The target is the single-stranded DNA-binding protein of an unclassified Cellvibrio, and the sequence shown may be only one domain of it: MGNYFAGEGNLGSAPTLSYVPIKNGTEQKPVLKFSVRFNVDKLNQQTNQYEDSGGFWGKVEIWGKRAEIFNDHLVKGARVYVAGSQSQETFTATKGEYAGQERTTTVISADVVAIVPLGIEKIIYAERKGNANGNSGGDSYDYANQQIPHDYADDIPE
The starting design is a 91-residue minibinder: MSEYEQAIYEFRQKIQRRFDEFKEMAAFTESEEEAKDIYEFTNDALNEIADRVKGTEYEKEIQKILKEIQKENKAYFEKVVKEFEAEEAAQ

In silico complex, binder last:
């Protein structure tokens, strides 16, 4: 039985891209897998800093063409918003003190993954078509499209 | 319990919880590289706690607790690495 999940957290592992055969092997579908620690940061009134108020690990899957795109842009430690179908999957553990025991983990088949730009120095968009022959061929560099039109307060520390 | 003792208790619970989370997640890692990533993520979170207590009255006691737990965390991670290596040797 699955539920719909929406939450924010940090990648604990580098993503892994793979291709899964579908339609009797006549087609391959990309899937990107990574682990996220979902949490809520709360303001500590005494230190005036945000701190982790608890969380949990989930395994996130992105299917289809978006898997390839996110593989180019997600890194360990990145903060993301994830929304998608949540399920519980049971496996026999193979490592550590739980080896040989059935353990259950949260899996999210993501509909949405959005990068929260904490720790990103700059976002640069691909150059538009029409900038042939470099910079002086009559094309202008449209810097207005490189700004993120954004009304926000960034209150997540570090 | 005093305010100081209560604060130390709460920090210890947060630190212990992070180690417990690593142990549970390590059970689901599929490669040594994944286990290393999760270990480093956990250790970075513990280091953030150390940074947050710098200059406070809690610093000395919390750093002692962190050193204890980070030693256990590293030992646990090294056990997981040996288990991956043993799997490769048995193939």
């Amino acid at each position: 039985m699955g539920n719909y999940f929406a939450g924010e957290g940090n990648l604990g592992s580098a993503p892994t891209l793979s291709y899964v055969p579908i339609k009797n092997g006549t087609e391959q579908k990309p899937v990107l897998k990574f682990s996220v620690r979902f949490n809520v940061d709360k303001l500590n009134q005494q230190t005036n800093q945000y701190e982790d108020s608890g969380g949990f690990w989930g395994k996130v899957e992105i299917w289809g063409k978006r898997a390839e795109i996110f593989n180019d842009h997600l890194v360990k430690g990145a903060r993301v918003y994830v929304a998608g179908s949540q399920s519980q999957e049971t496996f026999t553990a193979t490592k550590g003190e739980y080896a040989g025991q059935e353990r259950t983990t949260t899996v999210i088949s993501a509909d949405v993954v959005a990068i929260v730009p904490l720790g990103i120095e700059k976002i640069i968009y691909a150059e538009r078509k029409g900038n042939a022959n470099g910079n002086s061929g009559g094309d202008s560099y449209d810097y207005a499209n490189q700004q993120i039109p954004h009304d926000y307060a960034d209150d997540i520390p570090e | 319990m005093s305010e100081y003792e209560q604060a130390i208790y709460e920090f210890r619970q947060k630190i212990q919880r992070r180690f417990d989370e690593f142990k549970e997640m390590a059970a689901f890692t599929e490669s040594e590289e994944e286990a290393k990533d999760i270990y480093e993520f956990t250790n970075d979170a513990l280091n953030e706690i150390a940074d947050r207590v710098k200059g406070t009255e809690y610093e000395k006691e919390i750093q002692k607790i962190l050193k204890e737990i980070q030693k256990e965390n590293k030992a646990y991670f090294e056990k997981v690495v040996k288990e991956f290596e043993a799997e490769e040797a048995a193939q």
Everything said here about structure and binding was computed, and none of it has been measured.

The first variant made two swaps, A27I on helix 1 and F41S on helix 2. Swapped into the starting design, the pair was predicted not to alter binding to the target. A27 had packed on the target's Y98, and I27 reached F91 and R103 as well. F41 had packed on the target's N10, L11, G12, R37 and W57, whereas S41 made a side-chain H-bond to the backbone of G12. Extra greasy surface at 27 may have offset the loss at 41. The start remained the lead.

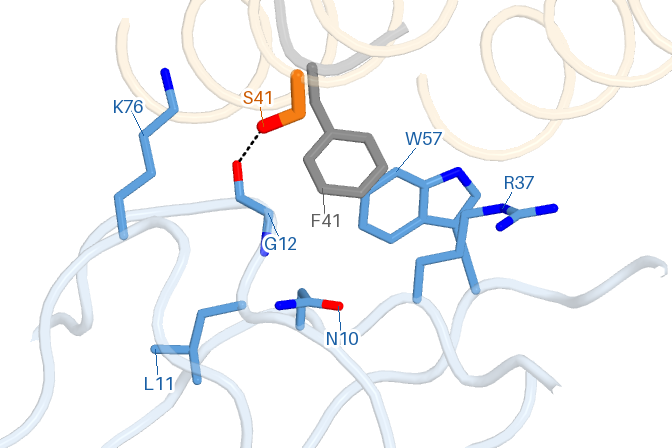
Close-up of F41S, with the old side chain in gray, the new one in orange and the target's N10, L11, G12, R37, W57 and K76 in blue. In every panel, a dashed line is a polar contact in that particular model; a bond that most other predictions lack is treated as absent in the text.

The next variant combined E34Q and E48D, both on helix 2. Relative to the current lead, it was predicted to bind about the same. E34 had sat at the edge of the interface near the target's S13, S35 and K59, and Q34 only grazed T16. Position 48 had no steady contact with the target before or after. With so little contact at either site, there was probably not much to lose. The lead stayed as it was.

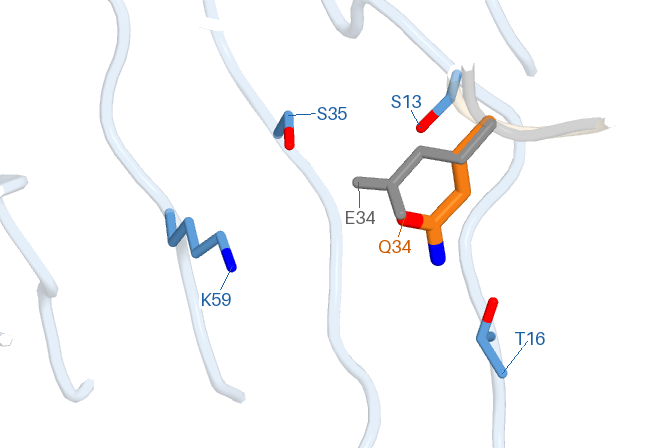
Close-up of E34Q beside the target's S13, T16, S35 and K59.

K14R and F28W, both on helix 1, were tried together. With both made, recognition of the target was expected to continue unaltered. R14 kept the salt bridge of K14 with the target's E51, as its like charge would allow. F28 had packed on F91, R103, T104 and T105 while its backbone H-bonded to K59. W28 lost that H-bond but packed on K59, E89, F91 and T105, so one aromatic contact probably stood in for another. Neither swap was carried forward.

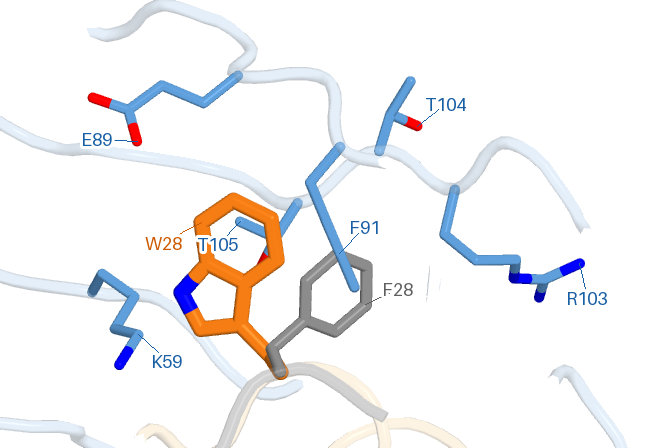
Close-up of F28W beside the target's K59, E89, F91, R103, T104 and T105.

I38Q changed a helix 2 residue that packed on the target's G12 and W57. My guess, from the predictions, is that I38Q left binding unchanged. Q38 gave up that packing and H-bonded to the target's S35, while the binder's M25 also came to pack on S35. The new polar contact may have paid for the lost greasy one. The lead did not change.

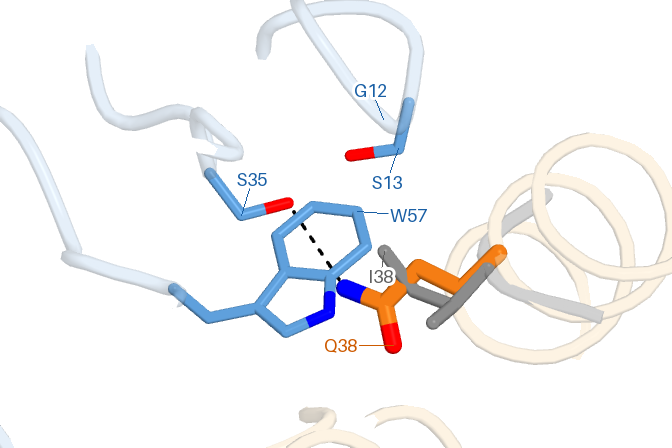
Close-up of I38Q beside the target's G12, S13, S35 and W57.

M25P on helix 1 came with E48R on helix 2. Swapped into the current lead, the pair was predicted to impair binding to the target. M25 had packed on the target's W57 and K59; P25 kept only W57, and the whole pose shifted. R48, like E48, had no steady contact. Proline fits poorly within a helix, which may explain the shift, though the pair leaves the blame formally undivided. The lead stood.

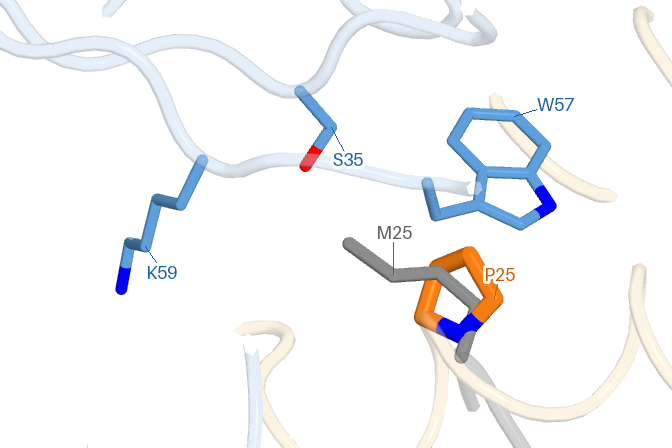
Close-up of M25P beside the target's S35, W57 and K59.

A26D and F28I, both on helix 1, formed the next variant. Relative to the current lead, it was predicted to bind worse. I28 kept the backbone H-bond to the target's K59 and still packed on F91 and T105, but no longer on R103 or T104. A26 had only skimmed K95, and D26 made no steady contact. The contacts don't show which swap did the harm. Both were dropped.

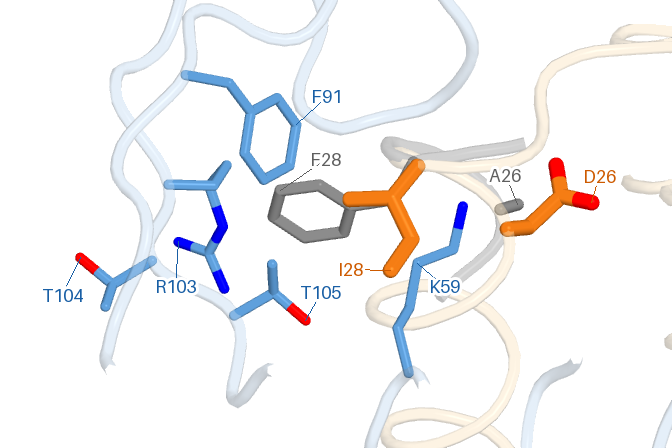
Close-up of F28I and A26D beside the target's K59, F91, R103, T104 and T105.

R52K exchanged one positive side chain for another on helix 2. With it made, recognition of the target was expected to improve. R52 had packed on the target's E51 and H-bonded through its side chain to the backbone of Y50. K52 kept that H-bond and packed on Q49 instead. So modest a change in contacts doesn't really explain the predicted gain. R52K was carried forward, and the start with this swap became the current lead.

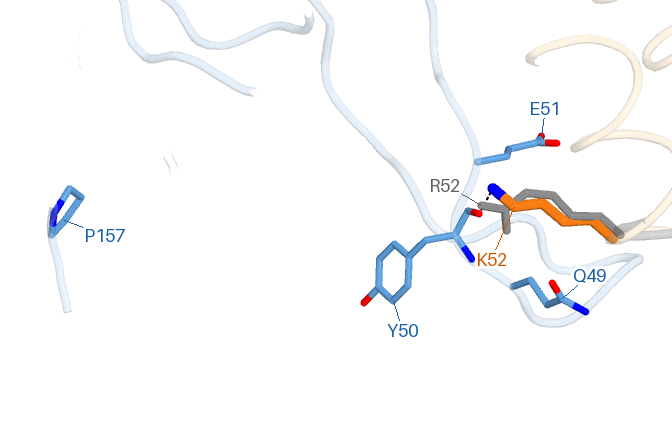
Close-up of R52K beside the target's Q49, Y50, E51 and P157.

E10K reversed a charge on helix 1. My guess, from the predictions, is that E10K left binding unchanged. Neither E10 nor K10 had a steady contact with the target, so the charge probably had nothing close enough to act on. The lead kept E10.

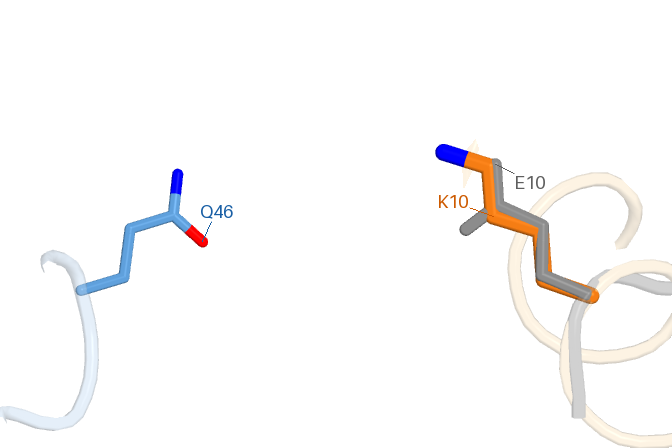
Close-up of E10K beside the target's Q46.

K52I returned to position 52, now replacing the lysine of the current lead. Swapped in, the K52I change was predicted not to alter binding to the target. I52 lost the H-bond to the backbone of Y50 and the packing on Q49, but packed on the target's T47 and E51. Greasy contact may have made up for the polar one, which suggests that a positive charge isn't essential here. K52 was retained.

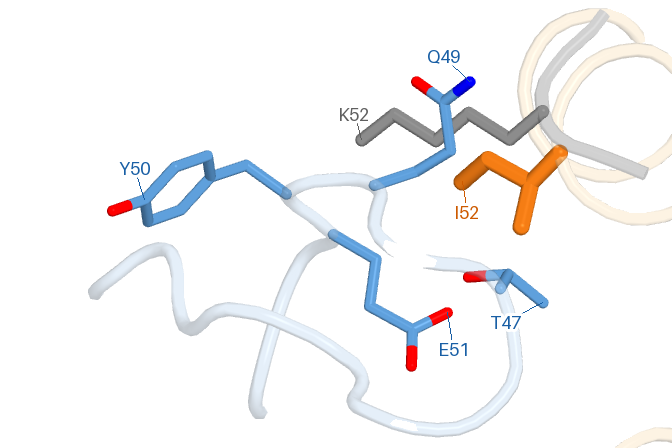
Close-up of K52I beside the target's T47, Q49, Y50 and E51.

K36Q and E40L altered two helix 2 residues near the target's K76. Relative to the current lead, the pair was predicted to bind about the same. E40 had formed a salt bridge with K76, which uncharged L40 could not, and K36 had scarcely met K76 at all. Losing K36's like charge may have softened the loss of E40's opposite one, but that is only an inference. Neither swap was kept.

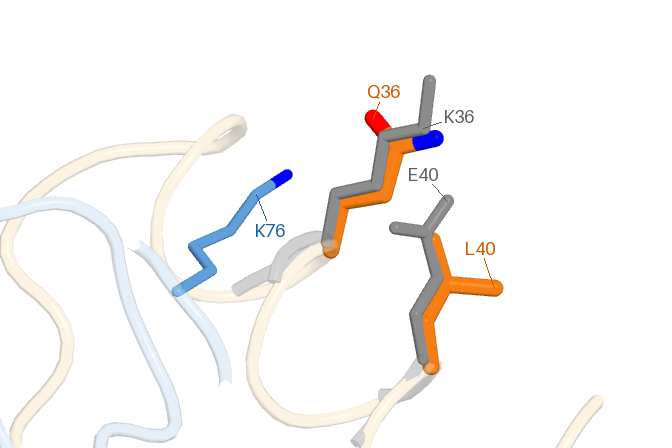
Close-up of E40L and K36Q beside the target's K76.

E30W fell in the loop between helices 1 and 2. With it made, recognition of the target was expected to deteriorate. E30 had formed a salt bridge with the target's K59, while W30 only brushed against it. Tryptophan is large but carries no charge to pair with a lysine, which probably accounts for the predicted loss. E30 stayed in the lead.

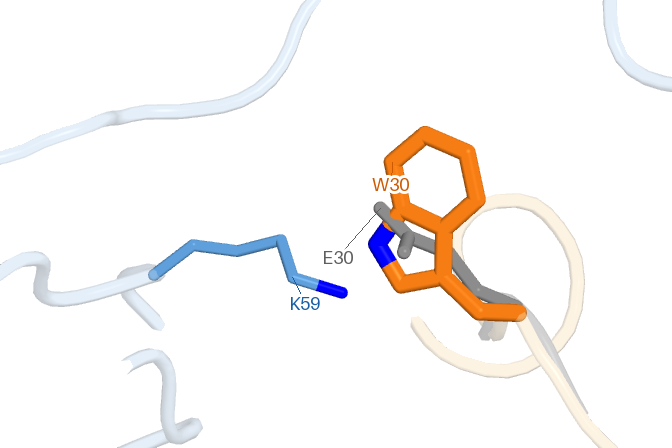
Close-up of E30W beside the target's K59.

R17Q and A27Y came together on helix 1. My guess, from the predictions, is that the pair weakened binding. Y27 packed on the target's K95, G96 and Y98, more than A27 had managed, and Q17 stayed at the margin, as R17 had. Elsewhere, though, the binder's E24 lost its packing on Y98, and E34 lost a salt bridge with K59. The bulk of Y27 may have disturbed its neighbors, but the pair doesn't isolate it. The lead was unchanged.

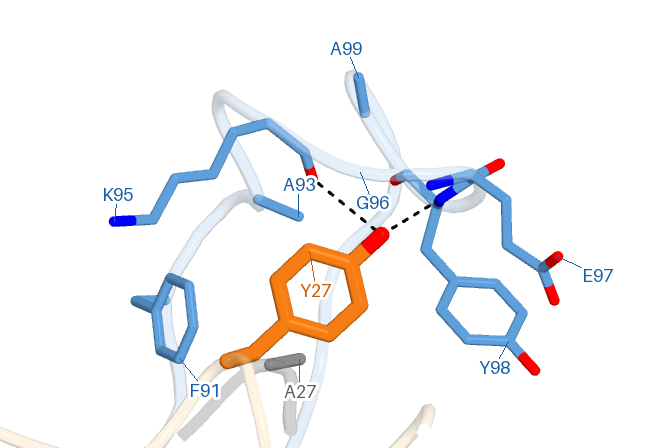
Close-up of A27Y beside the target's F91, A93, K95, G96, E97, Y98 and A99.

F11Y and F28S were both made on helix 1. Swapped into the current lead, the pair was predicted to boost binding to the target. F11 had only grazed N44, T47 and E51; Y11 H-bonded to N44 and E51, as its added hydroxyl plausibly allowed. S28 kept the backbone H-bond to K59, added one from its side chain and still packed on F91. The credit can't be divided between them. Both joined R52K in the new lead.

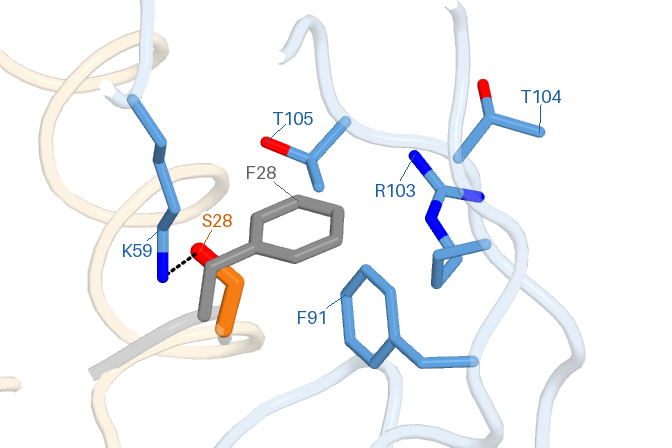
Close-up of F28S beside the target's K59, F91, R103, T104 and T105.

A26K placed a long, charged side chain on helix 1. Relative to the current lead, it was predicted to bind far worse. A26 had barely met the target's K95, and K26 had no steady contact at all. The binder's Y11 also lost its contacts with N44 and E51. A positive charge near K95 is unlikely to help, but the contacts don't explain so large a predicted loss. A26 stayed.

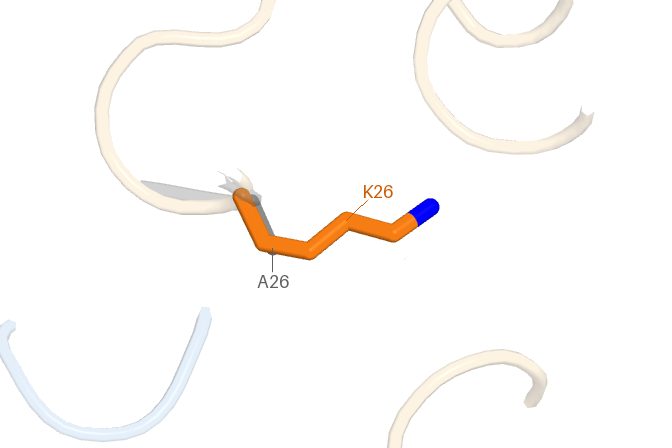
Close-up of A26K, with no target residue close enough to be drawn.

E21F replaced a helix 1 glutamate that formed a salt bridge with the target's R37 and both packed on and H-bonded to W57. With it made, recognition of the target was expected to deteriorate badly. F21 packed on R37, G55, F56 and W57, but it has no negative charge to offer R37, a likely part of the predicted cost. The contacts of Y11 with N44 and E51 went too. E21 was retained.

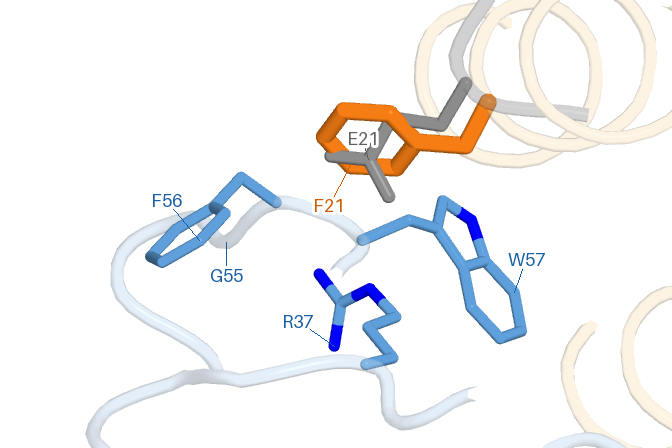
Close-up of E21F beside the target's R37, G55, F56 and W57.

A26Q on helix 1 was paired with F41D on helix 2. My guess, from the predictions, is that the pair weakened binding. Q26 still only skimmed the target's K95. D41 packed on G12 and W57 but no longer on N10, L11 or R37, and Y11 lost its H-bond to N44. A small charged group is a poor substitute for a ring against L11, though the two swaps can't be separated. The lead kept A26 and F41.

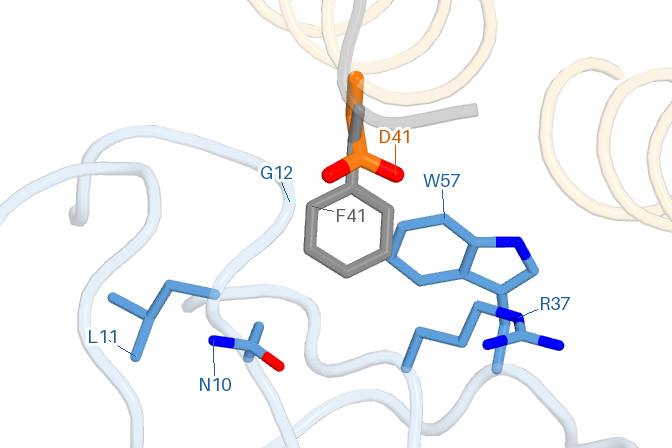
Close-up of F41D beside the target's N10, L11, G12, R37 and W57.

D37E lengthened an acidic side chain on helix 2. Swapped into the current lead, the D37E change was predicted not to alter binding to the target. E37 still packed on the target's S13 and K76, and its side chain still H-bonded to the backbone of A14. The salt bridge with K76 gave way to a backbone H-bond. Keeping the negative charge probably kept the site much the same. D37 remained.

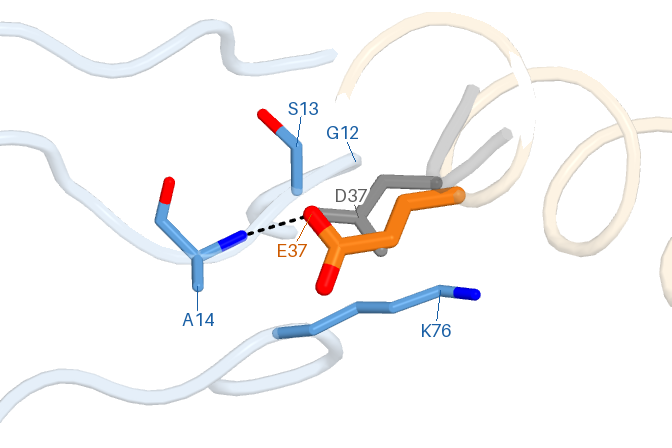
Close-up of D37E beside the target's G12, S13, A14 and K76.

Y76R changed a helix 3 residue. Relative to the current lead, it was predicted to bind far worse. Y76 had packed on the target's G96 and E97 and H-bonded through its side chain to the backbone of E97. R76 formed a salt bridge with E97 instead, and Y11 lost its contacts with N44 and E51. The new charge pair apparently didn't replace what the aromatic residue supplied. The lead kept Y76.

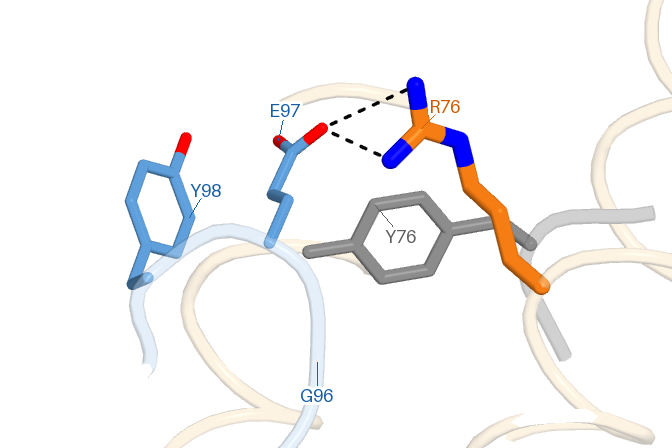
Close-up of Y76R beside the target's G96, E97 and Y98.

The best design overall was the start carrying R52K, F11Y and F28S, predicted to bind far better than the start itself: MSEYEQAIYEYRQKIQRRFDEFKEMAASTESEEEAKDIYEFTNDALNEIADKVKGTEYEKEIQKILKEIQKENKAYFEKVVKEFEAEEAAQ

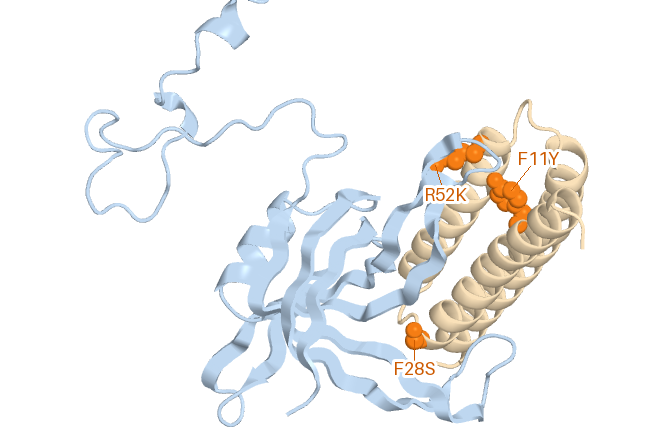
The whole final complex, with the target in pale blue, the binder in pale orange and the side chains that differ from the start as orange spheres.

For this target, the predictions favor a binder that meets its charged rim with opposite charges and keeps selected aromatic contacts. The clearest demands are a glutamate at 21, facing R37 and W57, a glutamate at 30, near K59, and a tyrosine at 76, against G96 and E97. Position 26 favors a small alanine: lysine alone was predicted to be very costly, and aspartate and glutamine appeared only in pairs predicted to be weaker. Position 37 seems to want an acid, and either length served.

Tyrosine at 11 and serine at 28 look favorable together, with their separate shares unknown. Position 52 favored lysine over arginine, yet isoleucine was predicted to match the lysine, so charge alone isn't the lesson. Other sites look forgiving: 38 accepted glutamine, and 40 accepted leucine alongside K36Q. At 41, phenylalanine is the safer choice, since serine held up in one pair and aspartate sat in one predicted to be weaker. What to avoid is a bulky aromatic where an acid pairs with a lysine or arginine, probably proline within helix 1, though it was tried only in a pair, and any assumption that more contact at one residue means better binding overall.